User: The target is the probable 26S proteasome regulatory subunit p27 from Torulaspora: MTNVQLNGSLADPWIVEQVANLEQLSLPQVLELKSHIESELDRNFDRLKGHGADLSSPLITEDGFPRQDIDVLEVRLLRNYLNMLRNDLRAVIDRSQPLLATHSSLPVASQTTSTPTAFAEIYGLIPRSPMHSAGCQNGDKLVSVASVNATNHSNLSFLQQTIQGNANVALPLRILREGQVLDLTVTPTDTWGGSGLLGARFKLI

The starting binder is a nanobody: QVQLVESGGALVQPGGSLRLSCAASGFTSRYFDTRWYRQAPGKEREWVAGMPAGSDSTSYEDSVKGRFTISRDDARNTVYLQMNSLKPEDTAVYYCNVNMFRDYWGQGTQVTVSS

Predicted starting complex, target first:
């Protein structure tokens, strides 16, 4: 078995390419990428452990000399690769959450006896839009989006500002439908083929 | 989706022991650094113990060394804090933390050491 120990040579070119295109991947492609990254993490954590090392323990003695019981160069290469993979995995998990919510979405009703104050009604909902994919319907009453609510929406201007500032970010969405509070997730995007970041209109109530 | 749920806090007498649990869901905790923090009344939250990603190594704040042990059960995706020889100054709300593109915190579990 020959170990490859060149800077950058540990990087899996397929993982690098898929991560570079992460925002364009379908849900199956994101899940395949995640599985590959986790397999690489497991394999290379095992290699690091086999060298008697971990991600953070010092590689020098208290006297300032390199440890003599490990291959310090290979351990540093493995640490760098593992940290790259962990950063990639964090990005992939973040990307997968809105895709999973959209793919498996029937809205889950929240059956709390609360006094939520809605401030807008959703109408003009466009099929396959971000709001439609999140599980919204025409006639739903908007209770909150992220930090925007009935007390601070500023005639919807703060809502618009919040949506524009969070393109491609999964946002918590609370609506009122037929007296029930529903907690949904919406990701504003401009890549869905229609106009705007959400694909719905709002009217003040 | 990404959640941390602590349990195991209780009222105990000085010298007693407790084991706290932090159940993780929505991610695999062994790939990320896991830490315990605590916050006593009127004080800032302080770090207590840590376990780095992919490692069995552990680190501890000086006042708990030798008394507290952080550990991990990968099959249950759960992190533990075994607390022995408890003292009144260990009284605090204990929090589990994981850093994964932002800090994730559990709800906290109250530990009270009092006779």
């Amino acid at each position: 078995m020959t170990n490859v120990q060149l800077n950058g040579s540990l990087a899996d070119p397929w993982i690098v390419e898929q991560v570079a295109n992460l925002e364009q991947l379908s849900l199956p492609q994101v899940l395949e990428l995640k599985s590959h990254i986790e397999s690489e993490l497991d394999r290379n954590f095992d290699r690091l452990k086999g060298h008697g090392a971990d991600l953070s323990s010092p590689l020098i003695t208290e006297d300032g000399f390199p440890r003599q019981d490990i291959d310090v160069l290979e351990v540093r290469l493995l640490r760098n690769y593992l940290n790259m993979l962990r950063n990639d995995l964090r990005a992939v998990i973040d990307r997968s959450q809105p895709l999973l919510a959209t793919h498996s979405s029937l809205p889950v009703a929240s059956q709390t006896t609360s006094t939520p104050t809605a401030f807008a009604e959703i109408y003009g909902l466009i099929p396959r839009s971000p709001m439609h994919s999140a599980g919204c319907q025409n006639g739903d009453k908007l209770v909150s989006v992220a930090s925007v609510n009935a007390t601070n929406h500023s005639n919807l201007s703060f809502l618009q500002q919040t949506i524009q500032g969070n393109a491609n970010v999964a946002l918590p969405l609370r609506i009122l439908r037929e007296g029930q509070v529903l907690d949904l997730t919406v990701t504003p995007t401009d890549t869905w083929g229609g106009s705007g970041l959400l694909g719905a209109r709002f009217k003040l109530i | 989706q990404v959640q941390l749920v602590e349990s195991g806090g209780a009222l105990v007498q000085p010298g007693g022991s407790l084991r706290l649990s932090c159940a993780a869901s929505g991610f695999t905790s062994r790939y990320f650094d896991t830490r315990w923090y605590r916050q006593a009344p009127g004080k800032e939250r302080e770090w207590v113990a840590g376990m780095p990603a992919g490692s069995d190594s552990t680190s501890y704040e000086d006042s708990v060394k030798g008394r507290f042990t952080i550990s991990r059960d990968d099959a249950r995706n759960t992190v533990y804090l075994q607390m022995n020889s408890l003292k009144p100054e260990d009284t605090a709300v204990y929090y589990c933390n994981v850093n994964m593109f932002r800090d994730y915190w559990g709800q906290g579990t109250q530990v009270t050491v009092s006779s």

Where do they meet?

Model: Mainly on two target helices, one bearing E38, L41, D42 and F45, the other R86, L89, R90, I93 and D94. With the nanobody numbered sequentially, its CDR1 residue R30 pairs with target D42, and Y31 lies across both helices. F32 and the CDR3 residues M100 and F101 rest on the second helix. All structures and binding outcomes here are computed estimates, not measurements.

User: Does T28R/P52E disrupt the binder's association with the target?

Model: No, association is predicted to improve. In CDR2, P52 has no steady contact, whereas E52 hydrogen-bonds to the target's L55 backbone and S56, despite the like charge of target D54 nearby. R28 reaches target V169, and the pose shifts. The new hydrogen bonds may explain the gain, though neither mutation is tested alone. This mutant becomes the parent sequence.

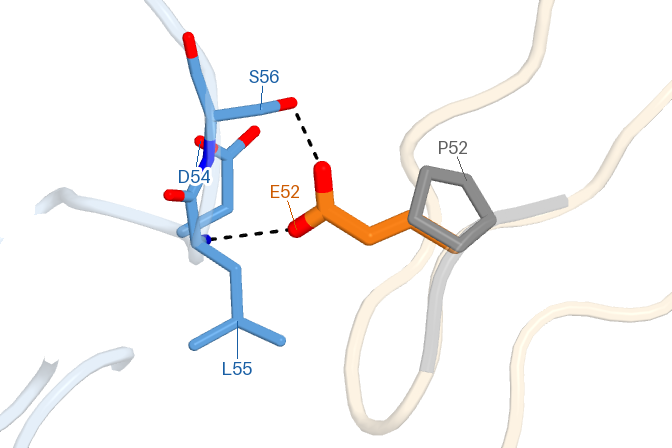
P52E beside target D54, L55 and S56, with the old binder laid onto the new pose, the old side chain gray, the new orange and target residues blue. In every panel, a dashed line is a polar contact in that particular model; some don't hold up in repeat predictions, and the text doesn't count them.

User: What is the expected binding outcome of R30L/Y31K?

Model: Probably greatly diminished binding, with no reliable pose. In the parent sequence, R30 forms salt bridges with target D42 and D46, and Y31 packs against E38, L41, D42 and L89. Leucine cannot pair with acids, and lysine lacks the ring's broad surface, so two anchors may go at once.

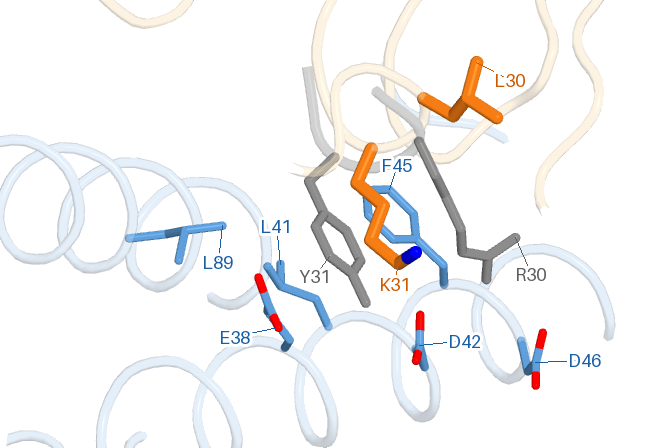
R30L/Y31K laid onto the parent's pose, near target L41, D42, D46 and L89.

User: Is binding gained or reduced with R28T/A53Y?

Model: Reduced, by prediction. T28 trades target V169 for a hydrogen bond to E38, and Y53 adds target L55 to alanine's contact with R86. However, binder E52 loses its hydrogen bond to the L55 backbone, so the bulky ring may be displacing its neighbor.

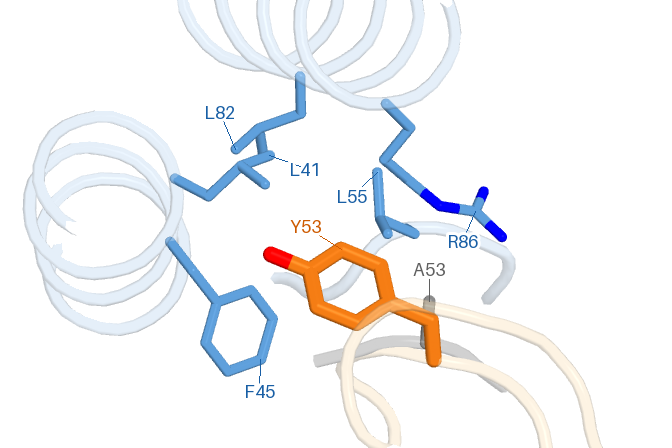
A53Y among target F45, L55 and R86.

User: How does R28Y/Y31K change affinity for the target?

Model: It probably lowers it sharply, and no dependable pose emerges. The mutant gives up the arginine that touches target V169 and the ring that lies on L41 and L89. Binder R30 is retained this time, which casts suspicion on Y31K without isolating it.

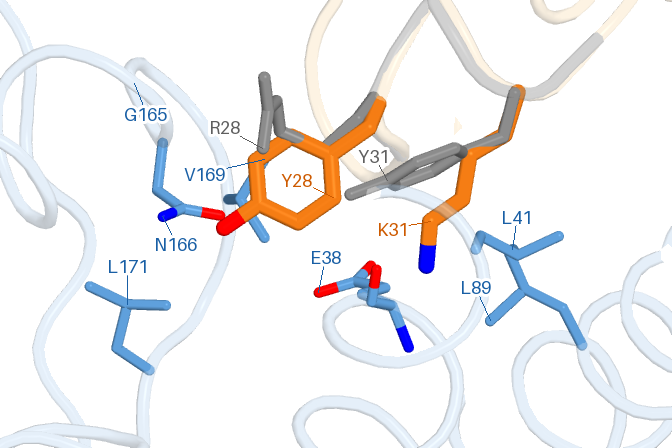
R28Y/Y31K laid onto the parent's pose, near target E38, L41, L89 and V169.

User: Can you tell me whether binding gets worse or better with F27L/F32Y?

Model: Most likely neither. Binder position 27 only grazes target I93 with either residue. Y32 hydrogen-bonds to the backbone of target R86 and R90 but loses phenylalanine's packing on R90 and I93, so gains and losses may cancel. The parent sequence stays.

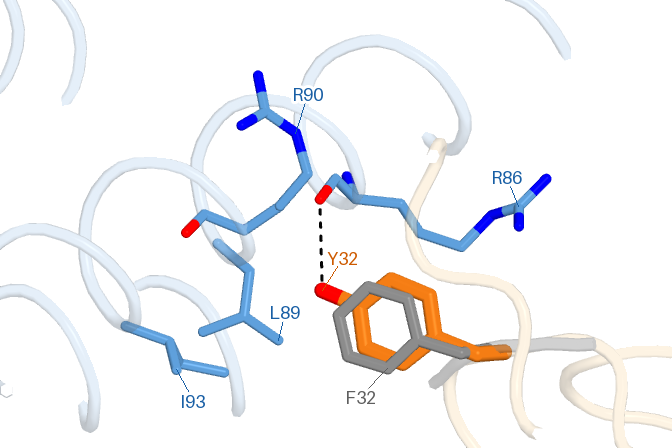
F32Y against target R86, L89, R90 and I93.

User: Tell me if E52L/S55D compromises binding.

Model: Yes, binding is predicted to weaken. Leucine cannot make the glutamate's hydrogen bonds to target L55 and S56, and the pose shifts. Binder D55, like the serine before it, makes only glancing contact. Losing the charge beside target D54 apparently fails to compensate.

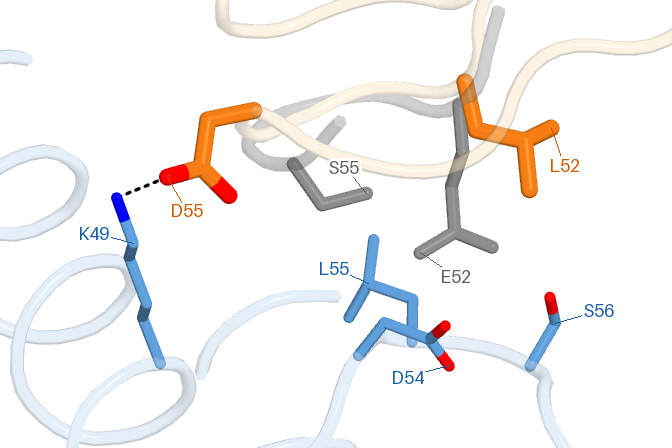
E52L/S55D near target K49, D54, L55 and S56.

User: Does G26P/Y31F disrupt association?

Model: No, the prediction is stronger association. P26 gains a backbone hydrogen bond to target K34. F31 gives up tyrosine's hydrogen bonds to E38 and D42 but packs on L41 and now F45, suggesting that the ring matters more than the hydroxyl. Binder R28 also gains a salt bridge with D42. Both mutations enter the parent sequence.

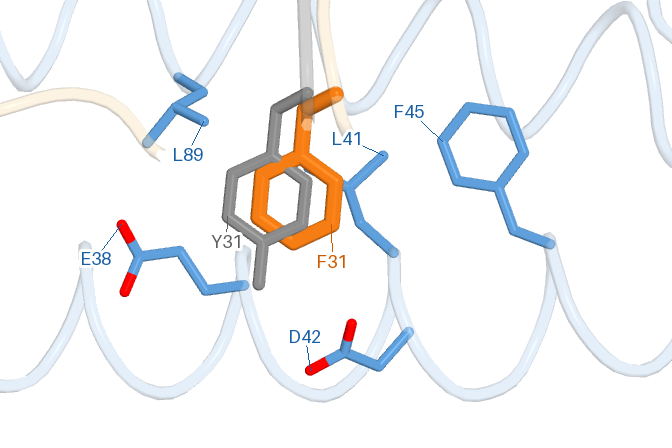
Y31F among target E38, L41, D42, F45 and L89.

User: What is the expected binding outcome of F32W/Y104M?

Model: Probably improved binding. The larger W32 ring keeps target L89 and R90 and adds R86, and arginines offer good surfaces for an indole to lie against. Binder D56 gains a salt bridge with target K49. Position 104 has no stable contact before or after, so W32 is the likelier cause, though untested alone. This is the new parent sequence.

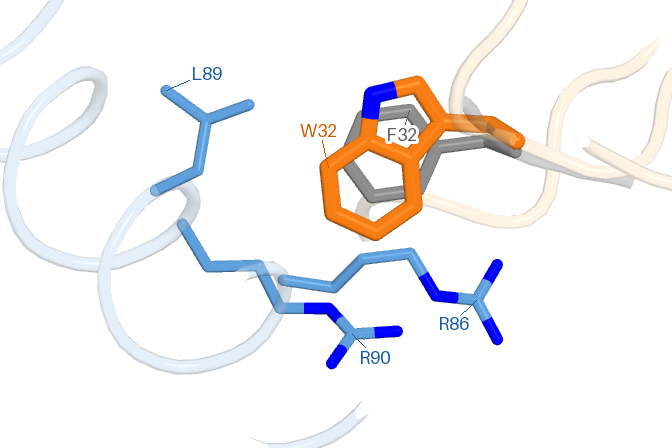
F32W against target R86, L89 and R90.

User: Is binding gained or reduced with R28T/F31Y?

Model: Reduced, in the model. Y31 keeps the ring's packing and recovers its hydrogen bonds to target E38 and D42, but T28 loses arginine's salt bridge to D42. That charge pair may be worth more than the hydroxyl.

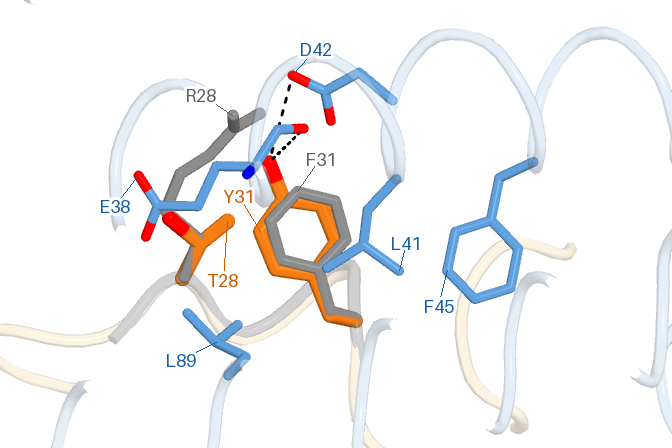
R28T/F31Y near target E38, L41, D42 and F45.

User: How does G54V/S57R change affinity?

Model: It probably lowers it. Where glycine only brushes target F45, V54 packs on F45, L48, K49 and the adjoining loop, and R57 pairs with target D54. Yet binder E52 loses its hold on target D54 and L55. The added bulk may push CDR2 out of position.

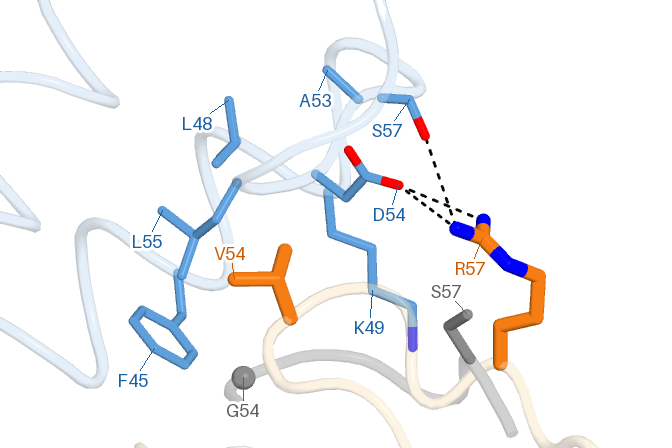
G54V/S57R beside target F45, K49, D54 and L55.

User: Does binding get worse or better with R28E/R30F?

Model: Much worse, most likely, and the model finds no convincing pose. Both arginines' salt bridges to the target's D42 and D46 patch are removed, and E28 would bring a negative charge toward an already acidic helix.

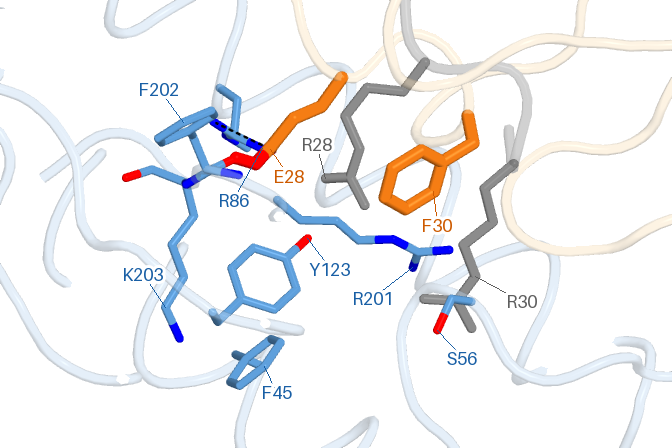
R28E/R30F, with target F45, S56, R86 and Y123 among the residues drawn.

User: Tell me if A53M/N99E compromises binding.

Model: Yes, severely, according to the prediction. M53 extends alanine's contact with target F45 to L55 and R86, and E99 in CDR3 gains a salt bridge to R86. But binder E52 again loses its contacts with target L55. Crowding is plausible, although the contacts don't account for so large a drop.

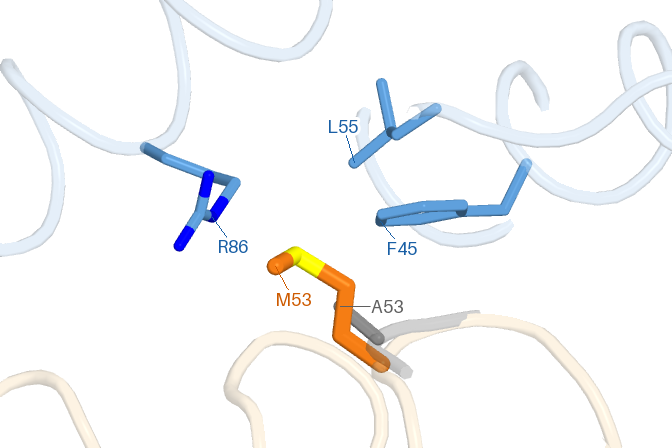
A53M among target F45, L55 and R86.

User: Does F31I/M100W disrupt association?

Model: Yes, it is predicted to be badly disrupted. I31 touches target L89 but loses the ring's contacts with D42 and F45. W100 rests on target R90 but loses methionine's packing on I93. The pose shifts, and the binder's N-terminus loses its hydrogen bonds to target Q97. Shape seems to matter here beyond hydrophobicity.

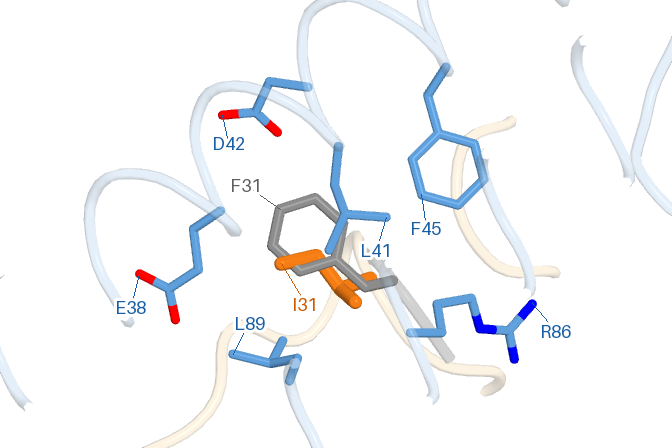
F31I among target L41, D42, F45 and L89.

User: What is the expected binding outcome of G54D/D56N?

Model: Probably diminished binding. The binder's new D54 takes over the salt bridge to target K49, which neutral N56 cannot keep. It also sits near the like charge of target D46, and binder E52 stops packing on L55, so moving the acid appears to add costs.

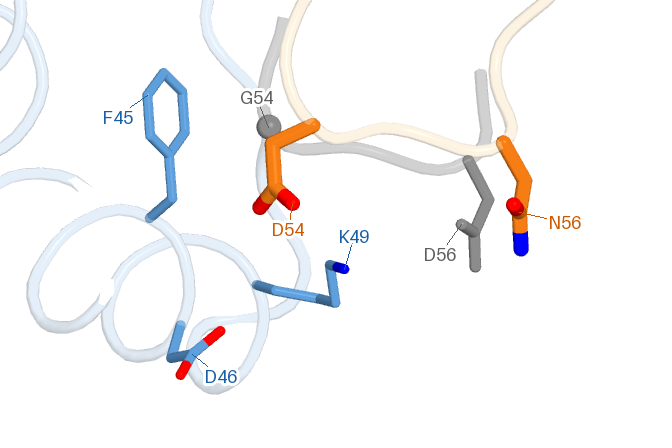
G54D/D56N near target F45, D46 and K49.

User: Is binding gained or reduced with P26E/F101V?

Model: Neither; it's predicted to be about unchanged. E26 loses the backbone hydrogen bond to target K34, and V101 only skims R90 and D94, where phenylalanine packs on both and on I93. The contacts don't explain why these losses are tolerated. The parent sequence is kept.

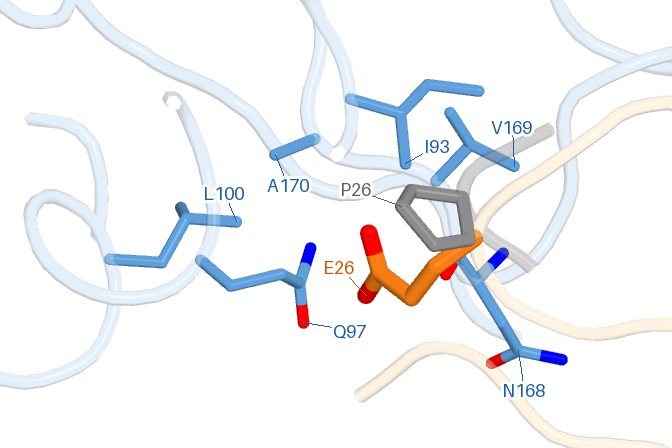
P26E near target L100, N168, V169 and A170.

User: How does G54E/F101L change affinity?

Model: It probably lowers it greatly. L101 keeps only target R90. E54 packs on target F45, while binder E52 loses its packing on L55. Since the mutant with valine at 101 holds up, G54E is the stronger suspect.

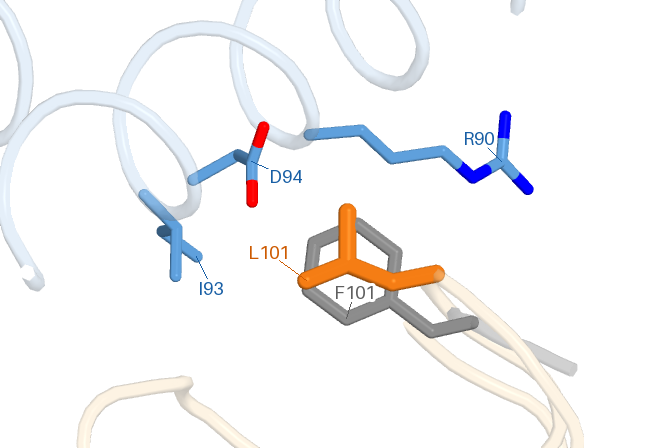
F101L beside target R90, I93 and D94.

User: Is binding worse or better with R28H/F31R?

Model: Far worse, most likely. R31 forms salt bridges with target E38 and D42 but loses the ring's contact with F45, and H28 gives up arginine's bridge to D42. Binder contacts with target K34 and K49 also go. Matching the acids seems a poor substitute for covering the hydrophobic patch.

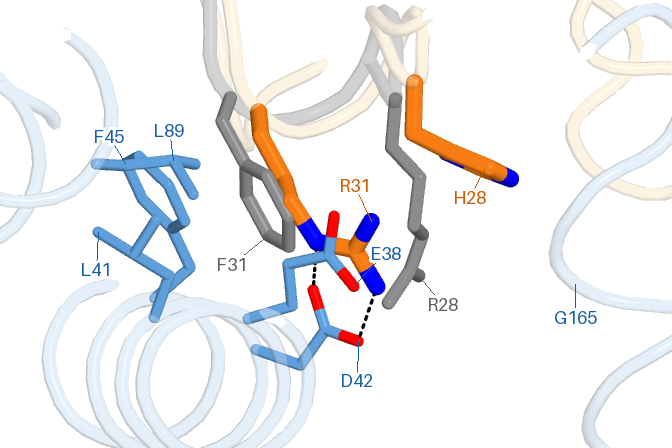
R28H/F31R near target E38, L41, D42 and F45.

User: Tell me if E52Y/G54E compromises binding.

Model: Yes, a large loss is predicted. Y52 hardly reaches target S56 and makes none of glutamate's hydrogen bonds. E54 packs on target F45 and pairs with K49, but that apparently cannot replace the hold on the loop.

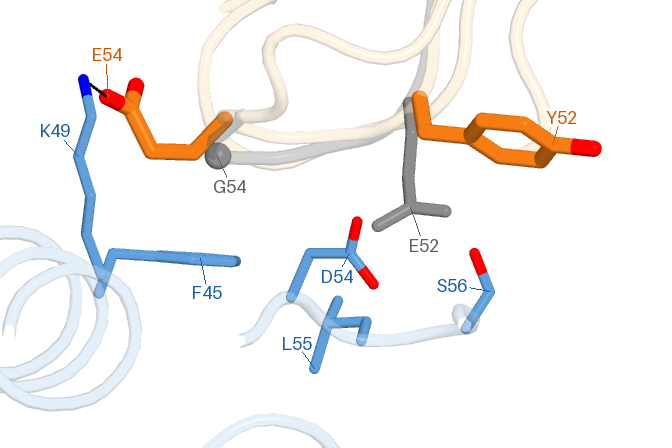
E52Y/G54E near target F45, K49, L55 and S56.

User: Which design comes out best overall?

Model: The one carrying G26P/T28R/Y31F/F32W/P52E/Y104M, which has a confidently modelled interface and is predicted to bind far better than the start.

Its sequence is: QVQLVESGGALVQPGGSLRLSCAASPFRSRFWDTRWYRQAPGKEREWVAGMEAGSDSTSYEDSVKGRFTISRDDARNTVYLQMNSLKPEDTAVYYCNVNMFRDMWGQGTQVTVSS

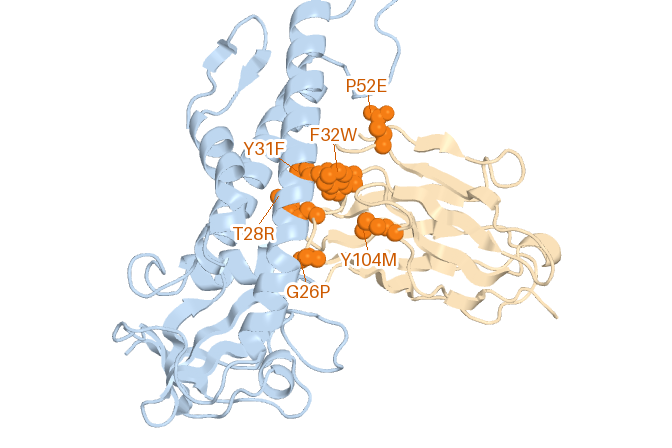
The final complex, with the target pale blue, the binder pale orange and side chains that differ from the start as orange spheres.

User: What does this target want from a binder?

Model: The mutations come in pairs, so each position's role is an inference. In CDR1, the predictions favor arginines at 28 and 30 facing the target's acidic D42 and D46. They favor an aromatic ring at 31 over L41 and F45, with phenylalanine in the best design, and tryptophan at 32 against R86, L89 and R90.

In CDR2, they favor glutamate at 52 to hydrogen-bond with target L55 and S56, alanine and glycine at 53 and 54 to leave it room, and aspartate at 56 opposite K49. In CDR3, methionine at 100 suits target I93, while 101 appears more tolerant, as does 26 in CDR1.

The changes to avoid are removing the CDR1 arginines, putting a charged or aliphatic side chain at 31, replacing E52, and enlarging 53 or 54. Bigger residues at those last two positions add contacts of their own, yet every mutant carrying one is predicted to bind worse.